# Side-chain swaps in a nanobody against dynein light chain

The target was a dynein light chain from rosids: MSGGRRRSFCGTHVDLGDVFAINGVKVVSADMPPFMQIHAVDCARKTFDSMEKFTSKTLALTLKKEFDGVYGPAWHCIVGTSFGSFVTHSVGGFLYFSMDQKLYILLFKTTVQKAD

The starting nanobody, numbered sequentially along its chain, was: QVQLAESGGGLVQPGGSLRLSCSASGGSDRIKYFGWYRQAPGKQRELVASILLIGGGRTNYADSVKGRFTISRDNVEKRVYLEMNNLKPEDTAVYYCNALDRDTNYWGQGTQVTVSS

Structure prediction before any mutation:
């Protein structure tokens, strides 16, 4: 936060940057309510920090399961250091963020019926 | 329309404890997030602690207060607390309650905490 800003708050301004910074996160792209973004970032941080040995599969599964359980299916999650992606997602169901400036996490929702 | 009210600030000696309280009135059923921020004179505001009201509550703390401060909620009343233990002079600041109601951000008026001999 550089100079020129007033110190007092003026009502309804939302600043998620402090929450993201405390978790070592930068949001690259989002179509998601702010509280859900906070949830995903917290879940990713705590899951990563609790692992003795990191695997991207475990992080992705944990995030997907958490979001399916809380918000209903169908969520999808991809975790890696370098990947291309292009997805179609439900409105309000998309978050793409980095953690620790190296790990990228894509989390998105679709309306999908399970195959028999 | 949400209104936030803080209480519990005051003057305390180093090593002492205080409990801050924040109550929300109005459309508080939709609040999913509470945060405690503080601002010392001449410094930028900083996030101290937050609680996300999903599941059993997901908490986060600034490194400077971990192990000393605890954020909690009252399940019956829409109220959050900040228990501050082992207070140090550097904890002196105005403490503000913050709440997020979907996209709308609410702030209390602040409560002064002064840690001094």
């Amino acid at each position: 936060m550089s100079g020129g800003r007033r110190r007092s708050f003026c009502g309804t301004h939302v600043d998620l940057g402090d929450v993201f910074a405390i978790n070592g996160v930068k949001v690259v792209s989002a179509d998601m309510p702010p509280f859900m973004q906070i949830h995903a970032v917290d879940c990713a941080r705590k899951t990563f920090d609790s692992m003795e040995k990191f695997t991207s599969k475990t992080l992705a599964l944990t995030l997907k399961k958490e979001f399916d359980g809380v918000y209903g299916p169908a969520w999808h999650c991809i975790v890696g250091t370098s990947f291309g992606s292009f997805v179609t997602h439900s409105v309000g169901g998309f978050l793409y963020f980095s953690m620790d400036q190296k790990l990228y996490i894509l989390l998105f929702k679709t309306t999908v019926q399970k195959a028999d | 329309q949400v209104q936030l009210a803080e209480s519990g600030g005051g003057l305390v000696q180093p090593g002492g404890s205080l409990r801050l309280s924040c109550s929300a009135s109005g459309g508080s059923d939709r609040i999913k997030y509470f945060g405690w921020y503080r601002q010392a004179p001449g410094k930028q505001r900083e996030l101290v602690a937050s609680i996300l009201l999903i599941g059993g509550g997901r908490t986060n703390y600034a490194d400077s207060v971990k192990g000393r401060f605890t954020i909690s909620r009252d399940n019956v009343e829409k109220r959050v607390y900040l228990e501050m233990n082992n207070l140090k002079p550097e904890d002196t600041a105005v403490y503000y309650c913050n709440a997020l109601d979907r996209d709308t951000n609410y702030w209390g008026q602040g409560t002064q905490v002064t840690v001094s001999s």

Every structure here was predicted, and every binding outcome was inferred from those predictions rather than measured.

1. Swapping the binder's Tyr33 to Ile, in CDR1, made the modelled interaction far weaker than that of the starting design. The tyrosine had rested against the target's Val19 and Ile38, whereas the isoleucine design had no reliable predicted placement. A shorter, branched side chain probably could not cover this hydrophobic patch as the ring did.

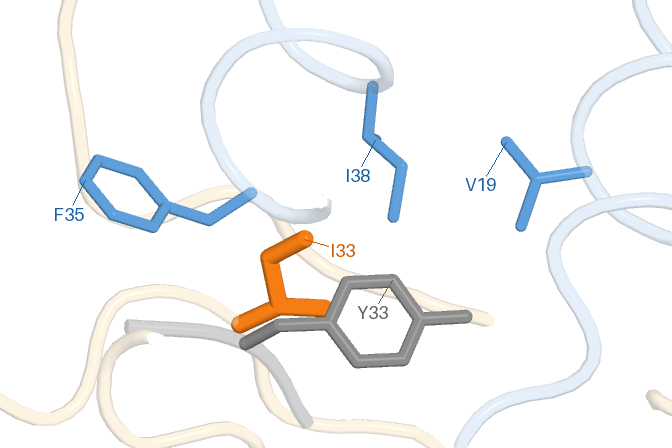
Tyr33 to Ile, with the old side chain in gray, the new one in orange, and target residues Val19, Phe35 and Ile38 in blue. In every panel, a dashed line is a polar contact in that particular model; the discussion ignores those that don't recur across predictions.

2. Arg102 to Asn, in CDR3, left predicted affinity about the same. The arginine had only grazed the target's Pro34, and the asparagine brushed Pro33, Pro34 and Phe35, while the binder's Ile54 lost its contact with that phenylalanine. One light touch apparently replaced another, and the starting design remained the current lead.

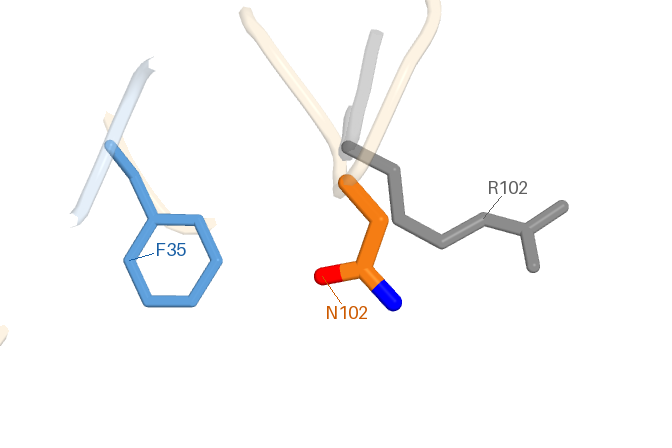
Arg102 to Asn, shown with the target's Phe35.

3. With Thr104 to Asn, also in CDR3, the design outperformed the start in silico and became the current lead. Neither side chain held a lasting contact with the target, but the binder's Arg102 now settled against the target's Pro33 and Phe35. The benefit may therefore have been indirect, arising from the shape of the loop.

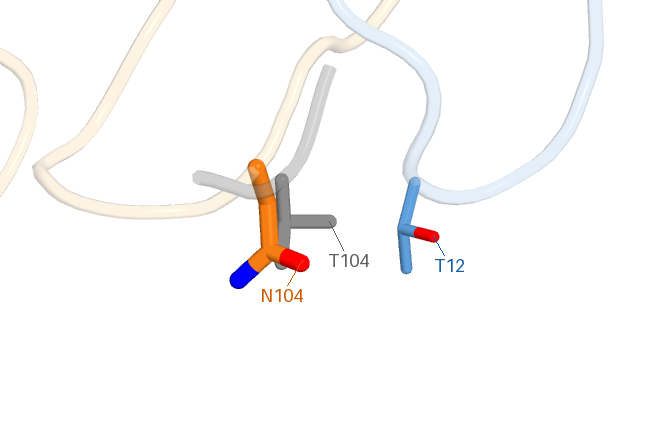
Thr104 to Asn, with target residue Thr12.

4. Ile54 to Met, in CDR2, lowered predicted affinity and was dropped. Both side chains lay against the target's Phe35 and Val70. Elsewhere, binder Leu100 gained contact with target Phe35, but binder Tyr33 and Leu47 parted from target Val19 and Asp18, respectively. The longer, more flexible methionine may have fitted this hydrophobic site less neatly.

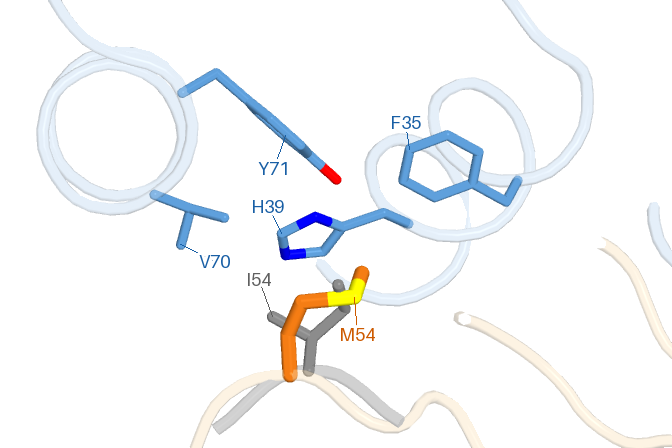
Ile54 to Met among the target's Phe35, His39, Val70 and Tyr71.

5. The design carrying Asn104 to Asp performed on a par with the current lead in silico and was not kept. Like the asparagine, the aspartate made no persistent contact with the target, which probably explained why the added negative charge mattered so little.

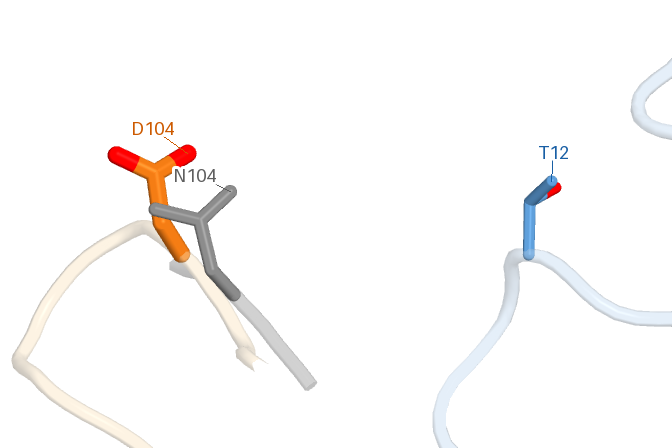
Asn104 to Asp, shown with the target's Thr12.

6. After the swap of Leu100 to Phe in CDR3, the binder was predicted to bind worse. The leucine had skimmed the target's Leu16, Pro34 and Ile38, and the ring pressed more firmly on Leu16 and Ile38. However, binder Tyr33 lost target Val19, and binder Arg102 lost target Pro33. The extra bulk may have improved local packing at the expense of the surrounding fit.

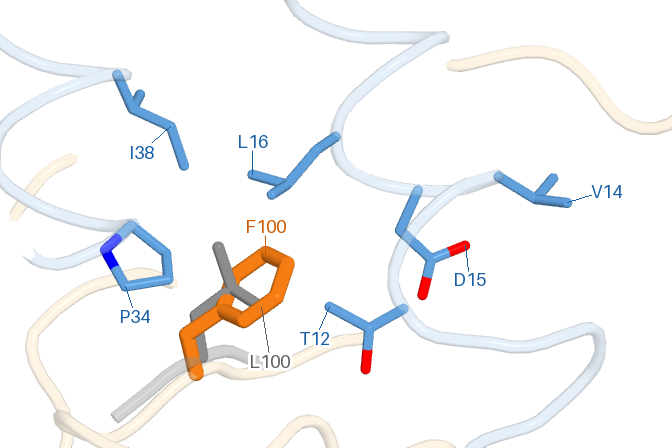
Leu100 to Phe, with target residues including Val14, Leu16, Pro34 and Ile38.

7. Asn105 to Val, in CDR3, underperformed the current lead in silico. The asparagine had lightly touched Gly11, Thr12 and Asp15 in a target loop. Valine leaned on the target's Val14 instead, and binder Tyr33 lost contact with target Val19. A polar side chain may have suited this loop better than a purely hydrophobic one.

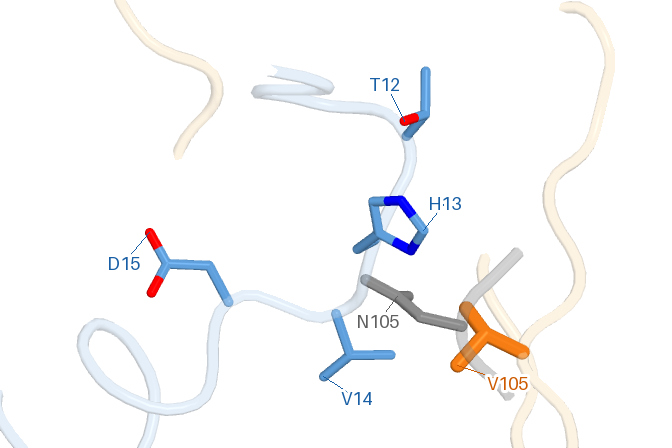
Asn105 to Val beside the target's Thr12, His13, Val14 and Asp15.

8. The modelled interaction also got weaker with Tyr33 to Leu. Where tyrosine had spanned the target's Val19 and Ile38, leucine reached only Ile38. Together with the isoleucine design, this suggested that the position needed the size or flat shape of the ring as well as hydrophobicity.

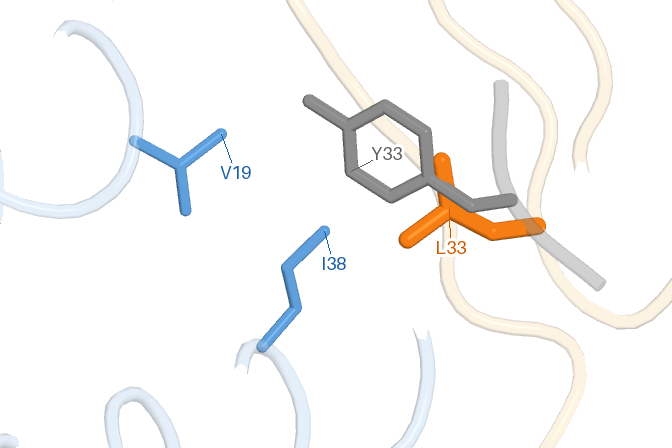
Tyr33 to Leu, with target residues Val19 and Ile38.

9. Leu100 to Ile gave a lower predicted affinity than the current lead. Both isomers made only glancing contact with the target's Leu16, Pro34 and Ile38, so the local contacts did not explain the result. Farther away, the binder's Ile54 came off the target's Phe35.

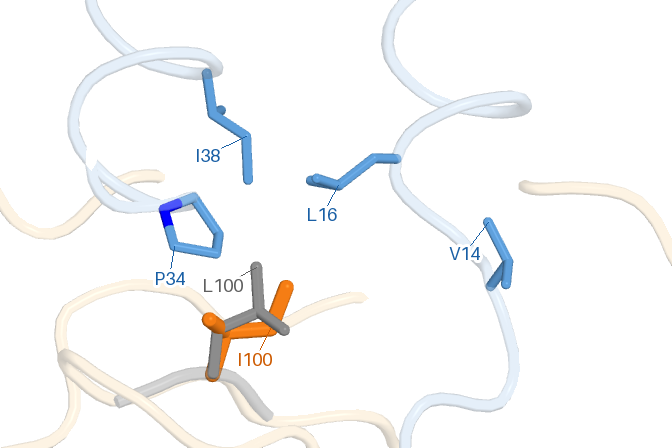
Leu100 to Ile among the target's Val14, Leu16, Pro34 and Ile38.

10. Changing Asn105 to Pro weakened the modelled interaction. Of the asparagine's faint contacts, proline retained only that with the target's Asp15. Binder Asp103 came to rest on target Pro34, while binder Arg102 let go of target Pro33 and Phe35. Proline restricts the backbone and lacks an amide hydrogen, so it may have reshaped CDR3.

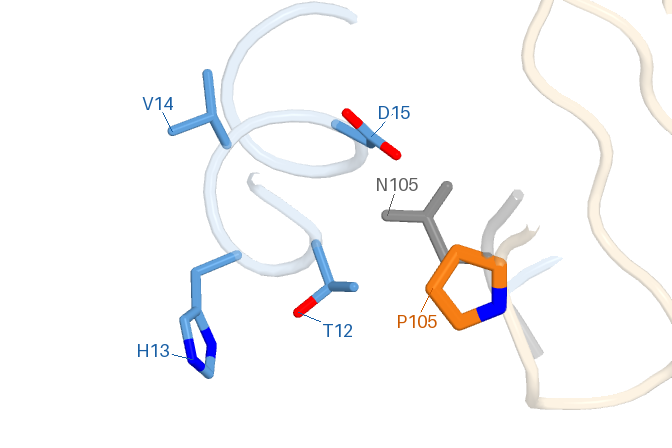
Asn105 to Pro, with the target segment from Thr12 to Asp15.

11. The design with Asn105 to Phe was likewise predicted to bind worse. In place of the asparagine's light touches, the ring lay against the target's Val14 and Leu16, while binder Leu47 lost contact with target Asp18. As with valine, added hydrophobic contact apparently did not compensate for removing a small polar group.

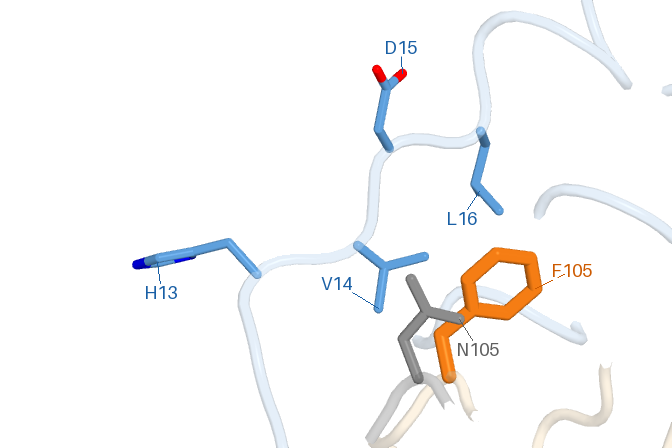
Asn105 to Phe beside the target's His13, Val14, Asp15 and Leu16.

12. Leu52 to Ile, in CDR2, underperformed in silico. Leucine had sat against Ile38 and His39 on a target helix, whereas isoleucine met Ile38 and Asp42, and the binder shifted on the target. Moving the branch closer to the backbone probably spoiled the fit, leaving a nonpolar group against a carboxylate.

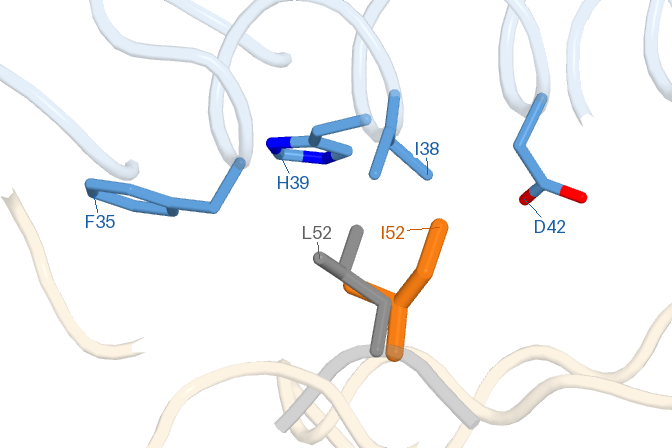
Leu52 to Ile, with target residues Phe35, Ile38, His39 and Asp42.

13. With Tyr33 to Arg, predicted affinity was far lower. The tyrosine had covered the target's Val19 and Ile38, but the arginine design could not be placed on the target with any certainty. A flexible, charged side chain was presumably a poor match for that nonpolar surface.

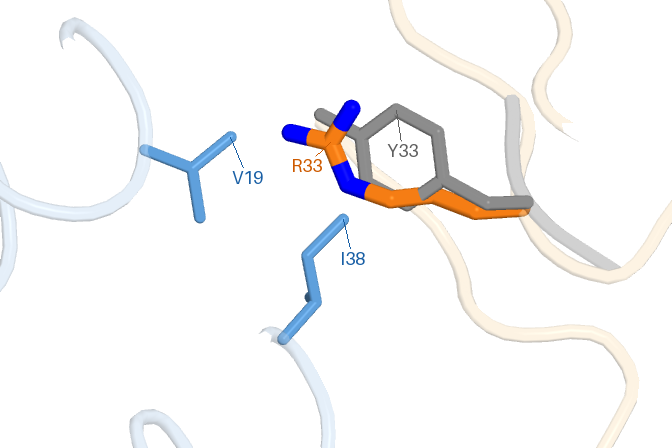
Tyr33 to Arg, with the variant laid onto the earlier design's pose beside the target's Val19 and Ile38.

14. Swapping Asn104 to Tyr made no appreciable difference to predicted affinity, and the current lead kept its asparagine. Neither residue engaged the target consistently. The binder changed position and its Tyr33 lost the target's Val19, which suggested that this contact alone did not decide the outcome.

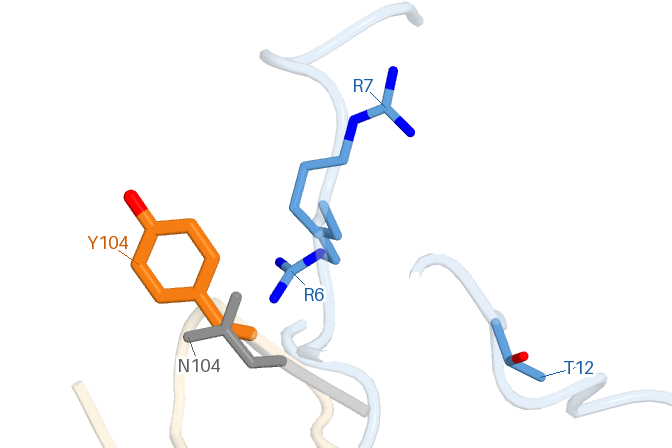
Asn104 to Tyr, shown with the target's Arg6, Arg7 and Thr12.

15. Lys32 to Ile, in CDR1, produced a design predicted to bind far worse. The lysine had lain against the target's Phe35, and with isoleucine no dependable binding arrangement emerged. Lysine can lay its long hydrocarbon stem along an aromatic ring while keeping its charge in water, a combination that may have mattered here.

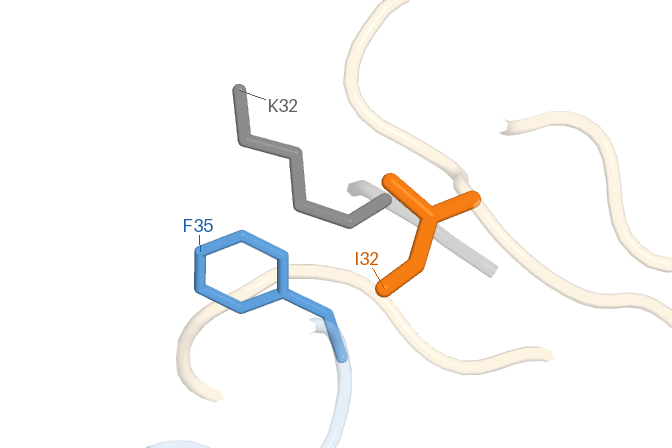
Lys32 to Ile, with target residue Phe35.

16. Arg58 to Tyr, in CDR2, strengthened the modelled interaction and joined Asn104 in the current lead. The arginine had contacted the target's His39 and formed salt bridges with Asp42 and Glu66. Tyrosine lay along His39, Asp42, Cys43 and Lys46 and hydrogen-bonded to Glu66. The binder shifted, giving up the backbone hydrogen bond from its Thr59 to target Lys46, along with the contacts of its Tyr33 with target Val19 and its Arg102 with target Pro33. Broader packing on the helix, with a polar link retained, seemed to outweigh these losses.

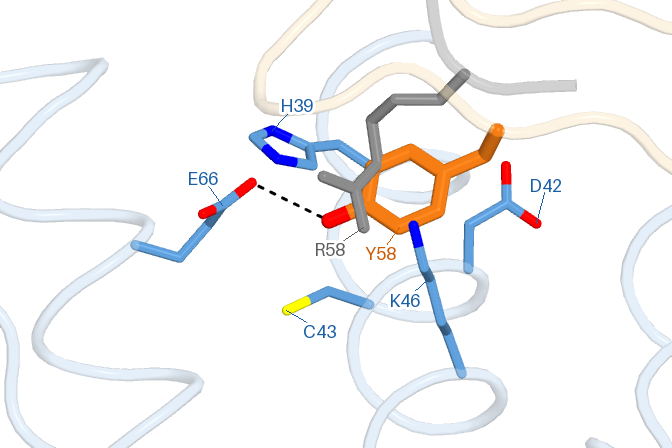
Arg58 to Tyr among the target's His39, Asp42, Cys43, Lys46 and Glu66.

17. Predicted affinity was essentially unchanged by Asn105 to Ser, which was not carried forward. In the current lead the asparagine rested on the target's Val14, whereas serine found no stable partner. Binder Tyr33 and Arg102 regained target Val19 and Pro33, respectively, perhaps offsetting that loss. The result was consistent with a preference for small polar residues here.

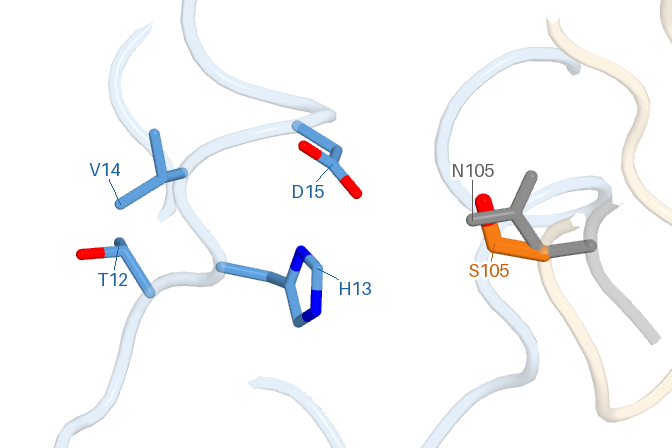
Asn105 to Ser, with target residues Thr12, His13, Val14 and Asp15.

18. The design with Ile54 to Val was predicted to bind better and became the current lead. Valine kept the isoleucine's contacts with the target's Phe35 and His39 but not with Val70, and binder Arg102 returned to target Pro33. Given the result with methionine, a compact side chain probably let the binder sit more comfortably against the helix.

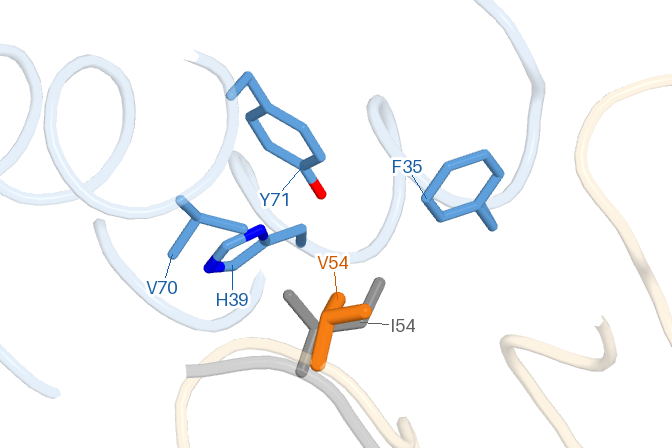
Ile54 to Val among the target's Phe35, His39, Val70 and Tyr71.

The best design overall combined Thr104 to Asn, Arg58 to Tyr and Ile54 to Val, and its predicted affinity was far higher than that of the start. Its interface was modelled with confidence, and its sequence was: QVQLAESGGGLVQPGGSLRLSCSASGGSDRIKYFGWYRQAPGKQRELVASILLVGGGYTNYADSVKGRFTISRDNVEKRVYLEMNNLKPEDTAVYYCNALDRDNNYWGQGTQVTVSS

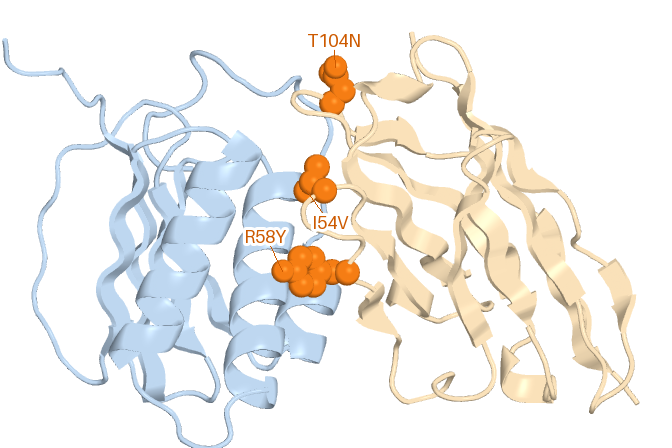
The whole final complex, with the target in pale blue, the binder in pale orange and the side chains that differ from the start as orange spheres.

The predictions favored a binder that fitted closely along the target's helical surface from Pro34 to Lys46. On the binder, this meant a long Lys32 against target Phe35, an aromatic Tyr33 against target Ile38, and Leu52 and a compact Val54 against target His39. At binder position 58, a tyrosine that both packed and hydrogen-bonded was preferred to a salt-bridging arginine.

In CDR3, the predictions favored leucine at 100 and a small polar residue at 105, where the final asparagine hydrogen-bonded to the backbone of target His13. Binder Arg102 lay on target Pro33 and Phe35, although asparagine had served equally well in the starting design. Binder position 104 stayed off the target, with Asn preferred to Thr, and Asp or Tyr comparable to Asn. The framework's Tyr37, Leu47 and Asn60 added hydrogen bonds to the target but were never varied.

The swaps to avoid, according to the predictions, were above all Lys32 to Ile and aliphatic or charged replacements for Tyr33. Also disfavored were Ile at 52, Met at 54, Ile or Phe at 100, and hydrophobic residues or proline at 105, even where the new side chain made closer local contact.